An arginine on a glycine-rich loop is the most distinctive residue of this site on shikimate kinase from Microbacteriaceae. It offers a binder both a charged tip to pair with and a long aliphatic stem to lie against.

The target sequence is: MTAGGLRPGAAHGPRPGDEAGTVPPIALIGPMAAGKTSLGRKLATRIGRTFADTDRLVVLEHGPIPQIFAEHGEPVFRRWEADAVQRALTPGAVVALGGGAVLDPGTQALLREQATVVLVTVDEEAAARRIGGGGRPLLADGIAAWRRIAREREPLYRELADTVLDTSRTPMARLVDQLQGWLEERGL

The starting design, a 64-residue minibinder, is: MTDDERFIENLYRALLEEAGDDPRALRALERFRNSPVYKNPELILMIFMSVGSSYEAFVRKLAR

Predicted starting complex, target first:
């Protein structure tokens, strides 16, 4: 077993846990519905690292995001989001960032300076299935909104990314294998 | 009307249909309509997905 913690390993090469304290965090960025949390959690388990999701951290610390917006507004939410990113991006962690977290200049600086950045993408058809509700016409308007947001952010996502994984049509297990291999090739 | 405004207005109409005549739900929808959330399509999509992409669950989330 190679999940994080106290695992014996081969005589050469770092063991799980030993690398967790010395390697840059892995940050998963990309649009809503791309599969960042699922990929990140599975990767973290596979390589024995901790996992954090910044939206969940905000919720655990500050309460439901809609209430934050209603009581404090978007600027407060973005500050708390950026704070969650800073706390989560620690050596050896795997961190899924909310889709808009990269808009914060402080977060951008942390990603460039301290993280291995993985852009997780999804095409519109797959995103629609993941976002989809009961098939009402409103879903089409919602997918259009998703597409516009994703297009607006794509230059920034690609500028920050060290590598890109597309969850549209590839099984999650294979993507985890690919990312693990990419990391191993680089000693990450 | 922008595409985002059209999306948000159509979402609101669907939420009203789910609320029906429930006074608690209707008051929650009124608060939602007047909140900063109503003008933010990304946050609306985040909420929608967080409740399993169900308009009924969205209304229930707002009414809590």
């Amino acid at each position: 077993m190679t999940a994080g913690g106290l695992r014996p390993g081969a005589a050469h090469g770092p063991r799980p846990g030993d690398e967790a304290g010395t390697v840059p965090p892995i940050a998963l960025i990309g649009p809503m519905a791309a599969g960042k949390t699922s990929l990140g959690r599975k990767l973290a388990t596979r390589i024995g690292r901790t996992f954090a999701d910044t939206d969940r951290l905000v919720v655990l610390e500050h309460g439901p995001i809609p209430q934050i917006f209603a009581e404090h507004g978007e600027p407060v939410f973005r500050r708390w989001e950026a704070d969650a990113v800073q706390r989560a991006l620690t050596p050896g962690a795997v961190v899924a960032l909310g889709g808009g977290a990269v808009l914060d200049p402080g977060t951008q600086a942390l990603l460039r300076e301290q993280a291995t950045v993985v852009l997780v993408t999804v095409d519109e058809e797959a995103a629609a299935r993941r976002i989809g509700g009961g098939g009402r016409p409103l879903l089409a308007d919602g997918i259009a909104a998703w597409r516009r947001i994703a297009r607006e952010r794509e230059p920034l996502y690609r500028e920050l990314a060290d590598t890109v994984l597309d969850t549209s049509r590839t099984p999650m297990a294979r993507l985890v294998d690919q990312l693990q291999g990419w990391l191993e090739e680089r000693g990450l | 009307m922008t595409d985002d405004e059209r999306f948000i207005e159509n979402l609101y109409r669907a939420l009203l249909e789910e609320a029906g005549d429930d006074p608690r739900a209707l008051r929650a929808l009124e608060r939602f309509r007047n909140s900063p959330v109503y003008k933010n399509p990304e946050l609306i999509l985040m909420i929608f997905m967080s409740v399993g992409s169900s308009y009924e669950a969205f209304v229930r989330k707002l009414a809590r």

All structures and binding outcomes described here are computed predictions, and none comes from an experiment.

That arginine, R136, initially forms salt bridges with the binder's E17 and E18. The rest of binder helix 1 runs past target L138, D141 and R148, while helix 3 lies against target M32, F69, I131 and W146. Each variant carries substitutions in the binder and is compared with the reference, the best design up to that point.

The first variant is F7L/E42I. In helix 1, F7 rests on target L138, D141, G142 and A145; in helix 3, E42 pairs with target R78 and R153 and touches I149. The variant's predicted engagement with the target fades sharply, and the starting design remains the reference. No reliable bound arrangement emerges. Loss of aromatic surface, of charge pairing, or of both could be responsible.

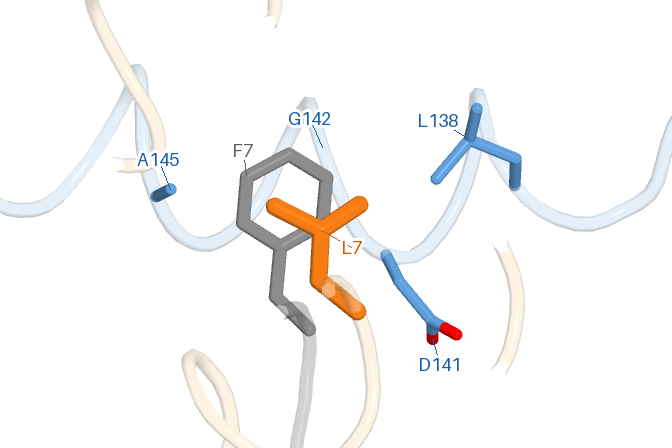
F7L is shown with the old side chain in gray, the new one in orange, and target L138, D141, G142 and A145 in blue. In every panel, a dashed line is a polar contact in that particular model; the text goes by what most predictions agree on, which may be fewer bonds.

Y55W enlarges a helix 4 residue that lies against target R136 and L138. With it in place, predicted binding falls, so tyrosine stays. Tryptophan keeps only the R136 contact, and L138 exchanges the binder's N10 and L11 for L45 and F48. The larger ring apparently rearranges the packing around the target loop.

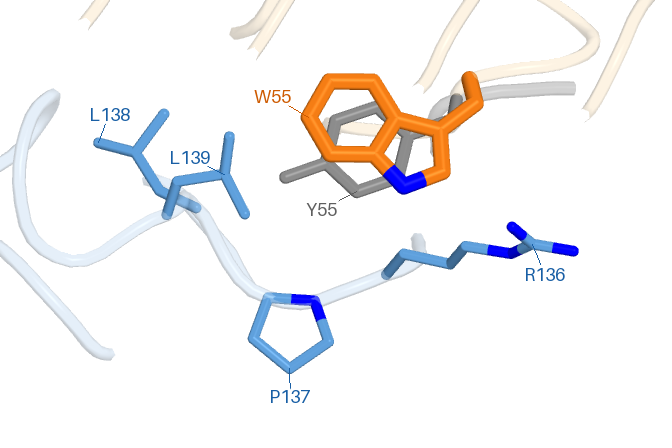
Y55W is shown with target R136, P137, L138 and L139.

L43A/S53G shortens L43, which meets target F69 from helix 3, and loop residue S53, which hydrogen-bonds to the backbone of target I131. When introduced into this binder, the pair improves modelled binding and becomes the reference. A43 still reaches F69, while G53 only grazes the target loop. Binder K61 gains contact with target P66, and E42 comes near the like-charged target E74. Glycine may let the loops fit together more easily, although this variant cannot apportion the credit.

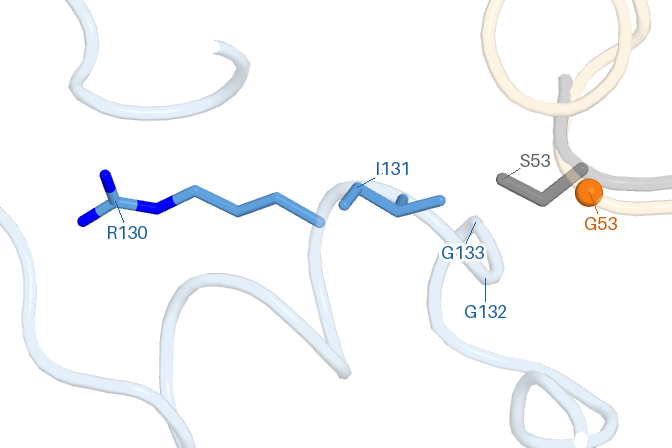
S53G is shown with target R130, I131, G132 and G133.

L11F replaces a helix 1 leucine that now just brushes target L139. The variant's engagement is predicted to intensify, and F11 is carried forward. The ring also makes only glancing contact with L139, while binder R6 settles against target D141. These small changes do not clearly explain the gain.

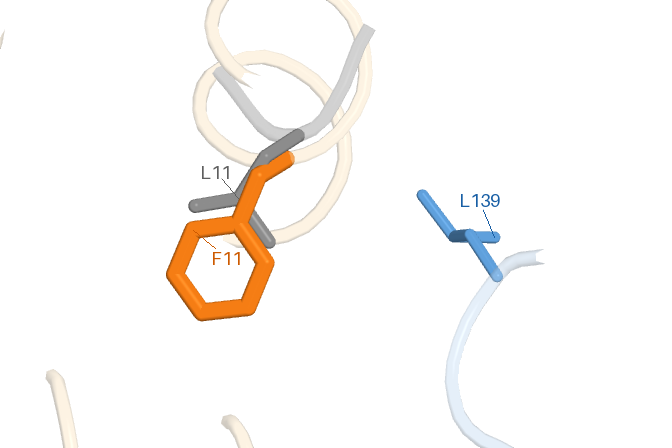
L11F is shown beside target L139.

M46S alters a helix 3 methionine lying against target M32 and F77. With serine in place, computed binding falls, and the reference stands. S46 scarcely reaches M32 and loses F77, probably leaving hydrophobic surface uncovered. A salt bridge gained between binder E18 and target R136 does not make up the difference.

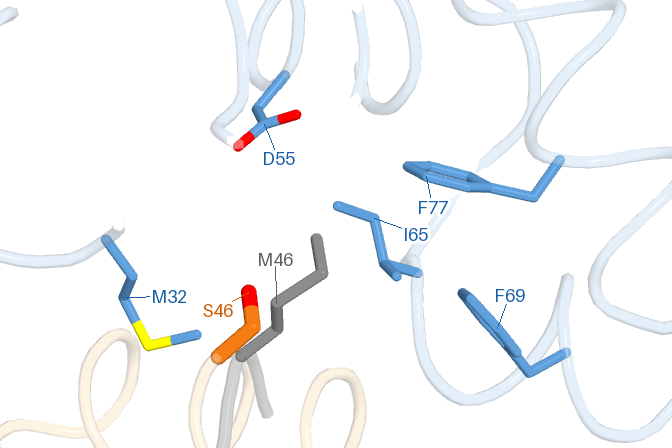
M46S is shown with target M32, D55, I65, F69 and F77.

A14V adds bulk to a helix 1 alanine at the very edge of target R136. The substitution improves predicted binding and joins the reference. Valine nestles against R136 and L139; binder F11 now also rests on L139, and Y55 hydrogen-bonds to its backbone. A modest branched side chain seems to fill a gap and help its neighbors hold the target loop.

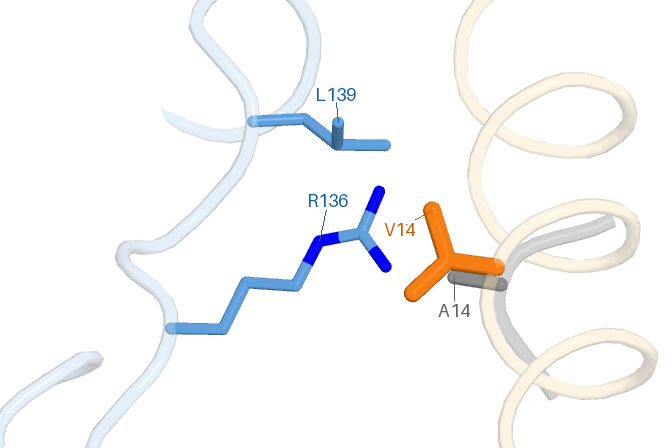
A14V is shown with target R136 and L139.

E17D shortens a helix 1 glutamate that forms a salt bridge with target R136. Engagement is expected to remain about steady, and the reference keeps E17. Aspartate hardly reaches the arginine, but neighboring E18 takes up the pairing, which plausibly compensates.

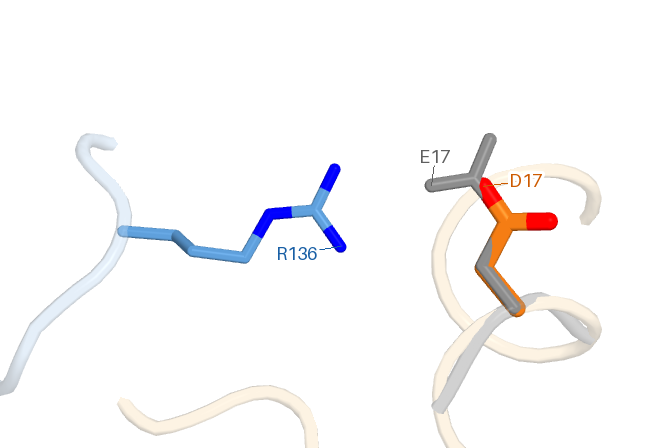
E17D is shown beside target R136.

R6M removes the charge from a helix 1 residue that, in this reference, only skims target D141. With methionine in place, predicted binding stays roughly level, and the substitution is not adopted. M6 is just as peripheral, suggesting that the arginine contributes little despite the nearby acid.

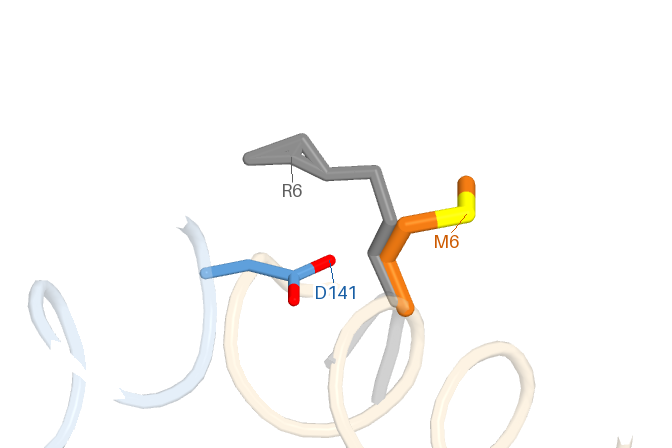
R6M is shown beside target D141.

Y55L replaces the helix 4 tyrosine, which now lies on target R136 and P137 and hydrogen-bonds to the backbones of P137 and L139. In this binder, it severely impairs modelled binding and is set aside. Leucine touches only R136 and has no hydroxyl to bond with. Binder F11 and V14 also lose their packing on the loop, so tyrosine probably positions the surface that they share.

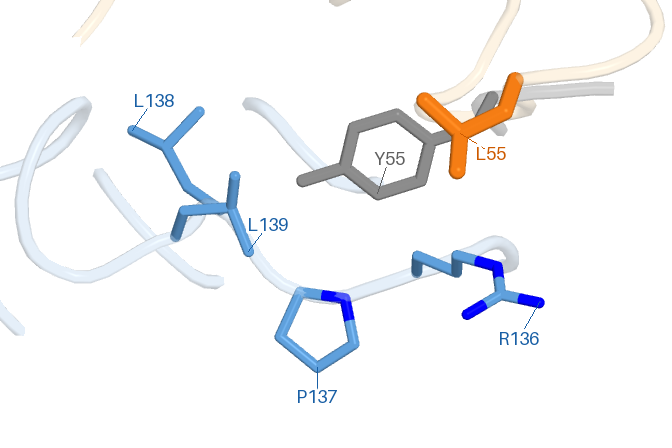
Y55L is shown with target R136, P137, L138 and L139.

F7V/V14D changes helix 1 where F7 covers target D141, G142 and A145 and where V14 meets target R136 and L139. The variant's predicted engagement fades greatly, leaving the reference unchanged. V7 retains only D141, and D14 finds no lasting partner. Binder F11 leaves L139, and the backbone hydrogen bonds from binder G52 and G53 to target G134 disappear. Both substitutions remove nonpolar surface, and either could drive the loss.

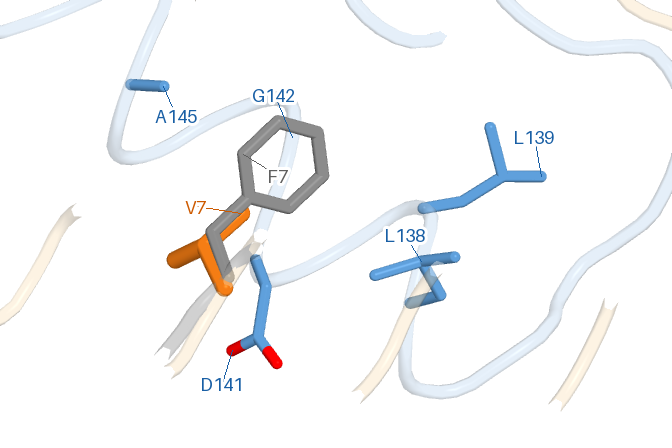
F7V is shown with target L138, L139, D141, G142 and A145.

E42G removes a helix 3 side chain in mixed surroundings: it pairs with target R78 and R153 and touches I149, but also sits near the acidic E74. With glycine in place, computed binding falls, so E42 is retained. The salt bridges vanish, and binder M46 slips from target M32. Attraction to the arginines appears to outweigh repulsion from E74, though glycine may also loosen the helix.

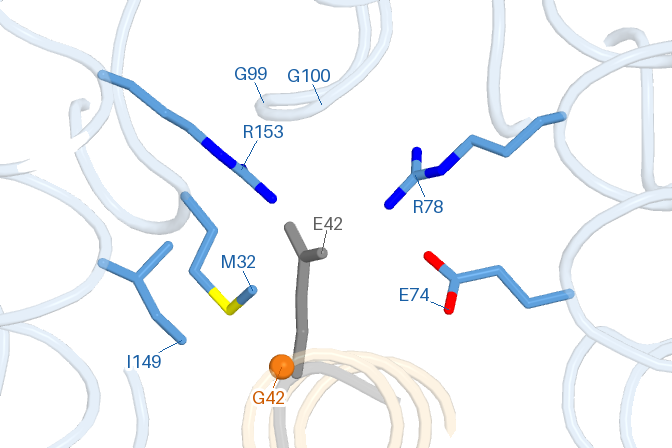
E42G is shown with target residues including E74, R78, I149 and R153.

F7M/F48Y alters the helix 1 ring over target D141, G142 and A145, and a helix 3 ring against target I131 and L138. Introduced together, the substitutions impair predicted binding, and neither is kept. Both new residues retain those partners, Y48 adds a hydrogen bond to the L138 backbone, and binder D3 pairs with target R148. However, F11 loses target L139, and the binder's glycine loop trades its bonds to target G134 for bonding to G133. The new polar contacts may come at the expense of loop fit, with neither substitution singled out.

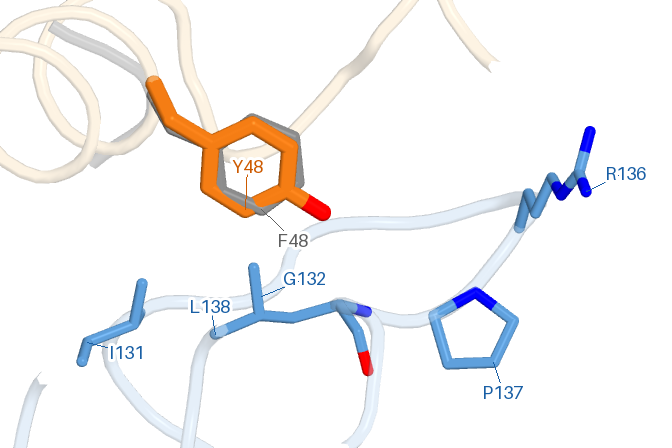
F48Y is shown with target I131, G132, R136, P137 and L138.

F48Q puts a polar amide in place of that same ring against target I131 and L138. Modelled engagement fades steeply, and F48 stays. Glutamine meets target L139 instead, while L138 takes up with binder N10 and V14 and leaves L45. The salt bridge from E17 to target R136 also breaks. The phenyl ring likely keeps L138 seated against helix 3.

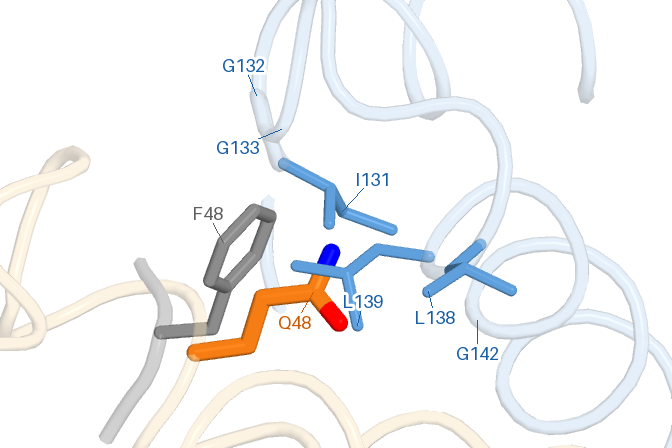
F48Q is shown with target residues including I131, L138 and L139.

L45N changes a helix 3 leucine enclosed by target M32, L138, G142, A145 and W146. With asparagine in place, predicted binding falls far below that of the reference, which stands. N45 hydrogen-bonds to the G142 backbone but packs only against M32, and the binder's backbone bonds to target G134 are lost. The new bond probably cannot repay the lost packing and the cost of stripping water from an amide.

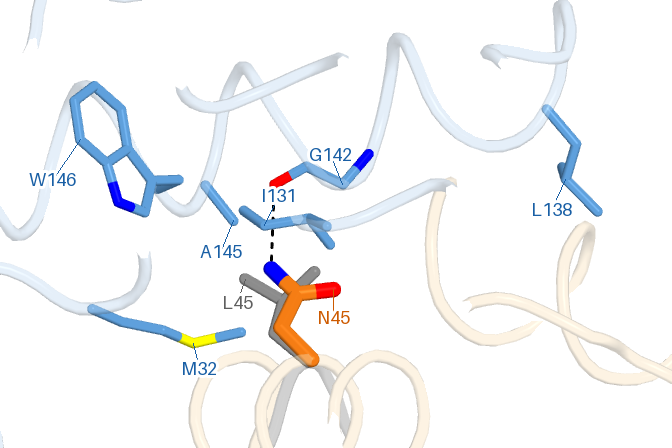
L45N is shown with target M32, I131, L138, G142, A145 and W146.

D4E/F11L lengthens the helix 1 acid paired with target R148 and restores leucine where F11 rests on target L139. The combination greatly impairs computed binding and is dropped. E4 keeps the salt bridge and adds packing on target A145 and R148, but binder F7 loses A145 and L11 scarcely reaches L139. The earlier gain from L11F suggests that reversing it contributes, while the longer acid may also crowd F7.

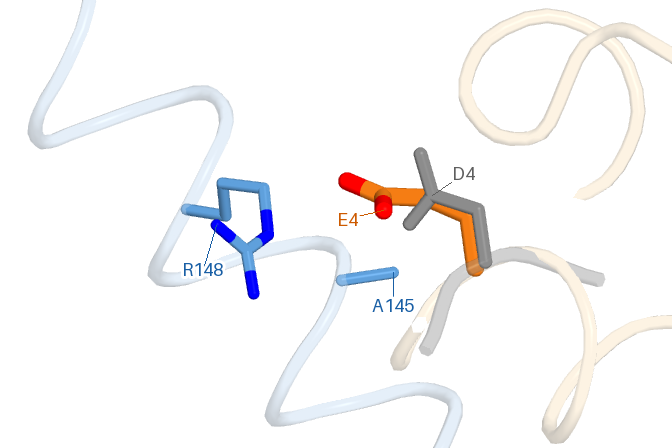
D4E is shown with target A145 and R148.

G53S returns serine to the binder loop, where glycine shares a backbone hydrogen bond with target G134. The variant's predicted engagement fades markedly, so glycine remains. Serine bonds to the target I131 backbone and touches G132 instead, while binder F7, F11 and P36 lose packing elsewhere. Glycine's small size and conformational freedom probably permit a better seating of the whole binder. This supports a role for S53G in the earlier paired gain.

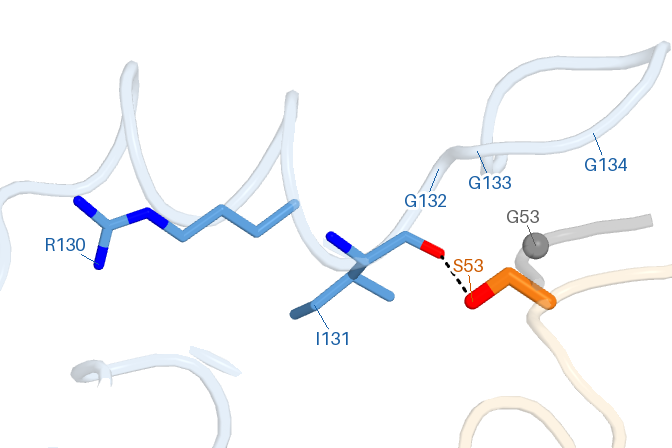
G53S is shown with target R130, I131, G132, G133 and G134.

N10K/E42N replaces N10, which hydrogen-bonds to target D141 from helix 1, and neutralizes the helix 3 partner of target R78 and R153. With both in place, modelled binding falls sharply, and neither is adopted. K10 forms a salt bridge with D141, and binder D3 and E18 gain bridges too, but N42 keeps only target I149. As with E42G, losing the arginine pairing is a likely cost, although K10 may add a penalty of its own.

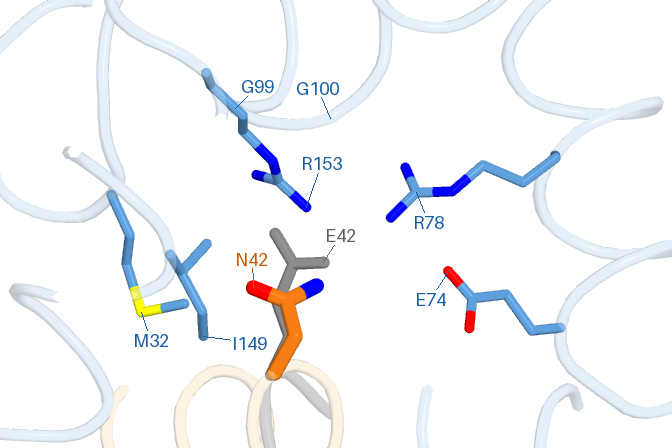
E42N is shown with target residues including E74, R78, I149 and R153.

L45K places a charge where the helix 3 leucine sits among target M32, L138, G142, A145 and W146. When introduced into this binder, it severely impairs predicted binding and is not retained. The binder can no longer be placed on the target with confidence. Taken with L45N, this suggests that the pocket poorly tolerates a polar group, charged or neutral.

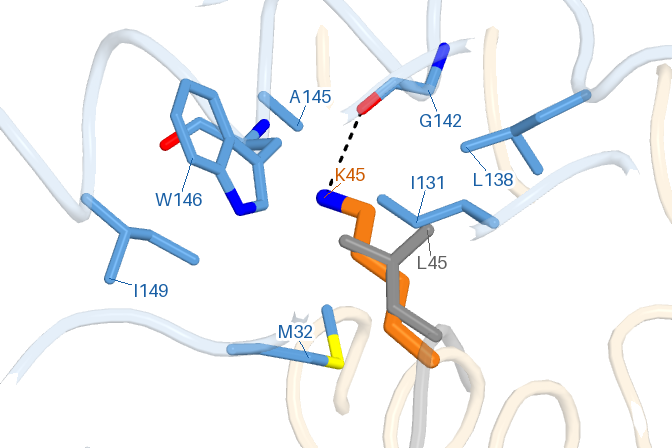
L45K is shown with target residues including M32, L138, A145 and W146.

The best design overall is the starting binder with L11F/A14V/L43A/S53G. It is predicted to bind far better than the start, with a confidently modelled interface.

Its sequence is: MTDDERFIENFYRVLLEEAGDDPRALRALERFRNSPVYKNPEAILMIFMSVGGSYEAFVRKLAR

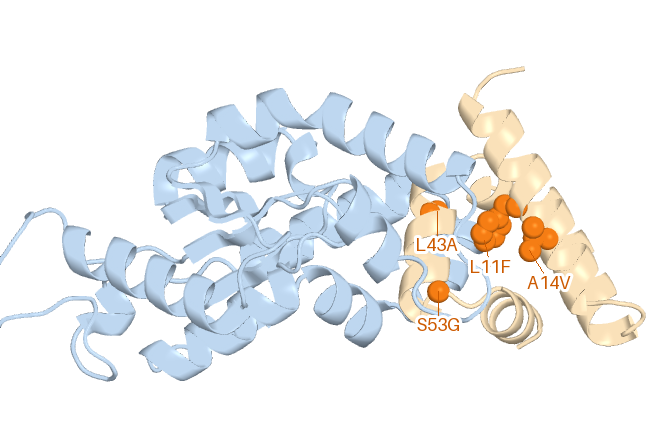
The final complex is shown with the target in pale blue, the binder in pale orange, and the side chains that differ from the start as orange spheres.

Against this target, the predictions favor a hydrophobic center on binder helix 3: leucine at 45 in the pocket by target M32 and W146, a long nonpolar residue at 46 reaching target F77, and phenylalanine at 48 against target I131 and L138. Beside this center, they favor glutamate at 42 to pair with target R78 and R153.

Around the target's R136 loop, they favor phenylalanine at binder position 11, valine at 14, tyrosine at 55 for both its ring and its hydroxyl, and glycine at 53 for close backbone pairing. Keeping F7 is prudent, although it is only ever changed alongside another residue, and the separate effect of A43 is likewise unknown. Position 6 tolerates methionine, and position 17 a shorter acid. The changes to avoid are polar residues in the hydrophobic center, loss of the charge at 42, serine at 53, and leucine or tryptophan at 55. In these models, an added hydrogen bond or salt bridge does not make up for disturbing the fit of the nonpolar surfaces and the loops.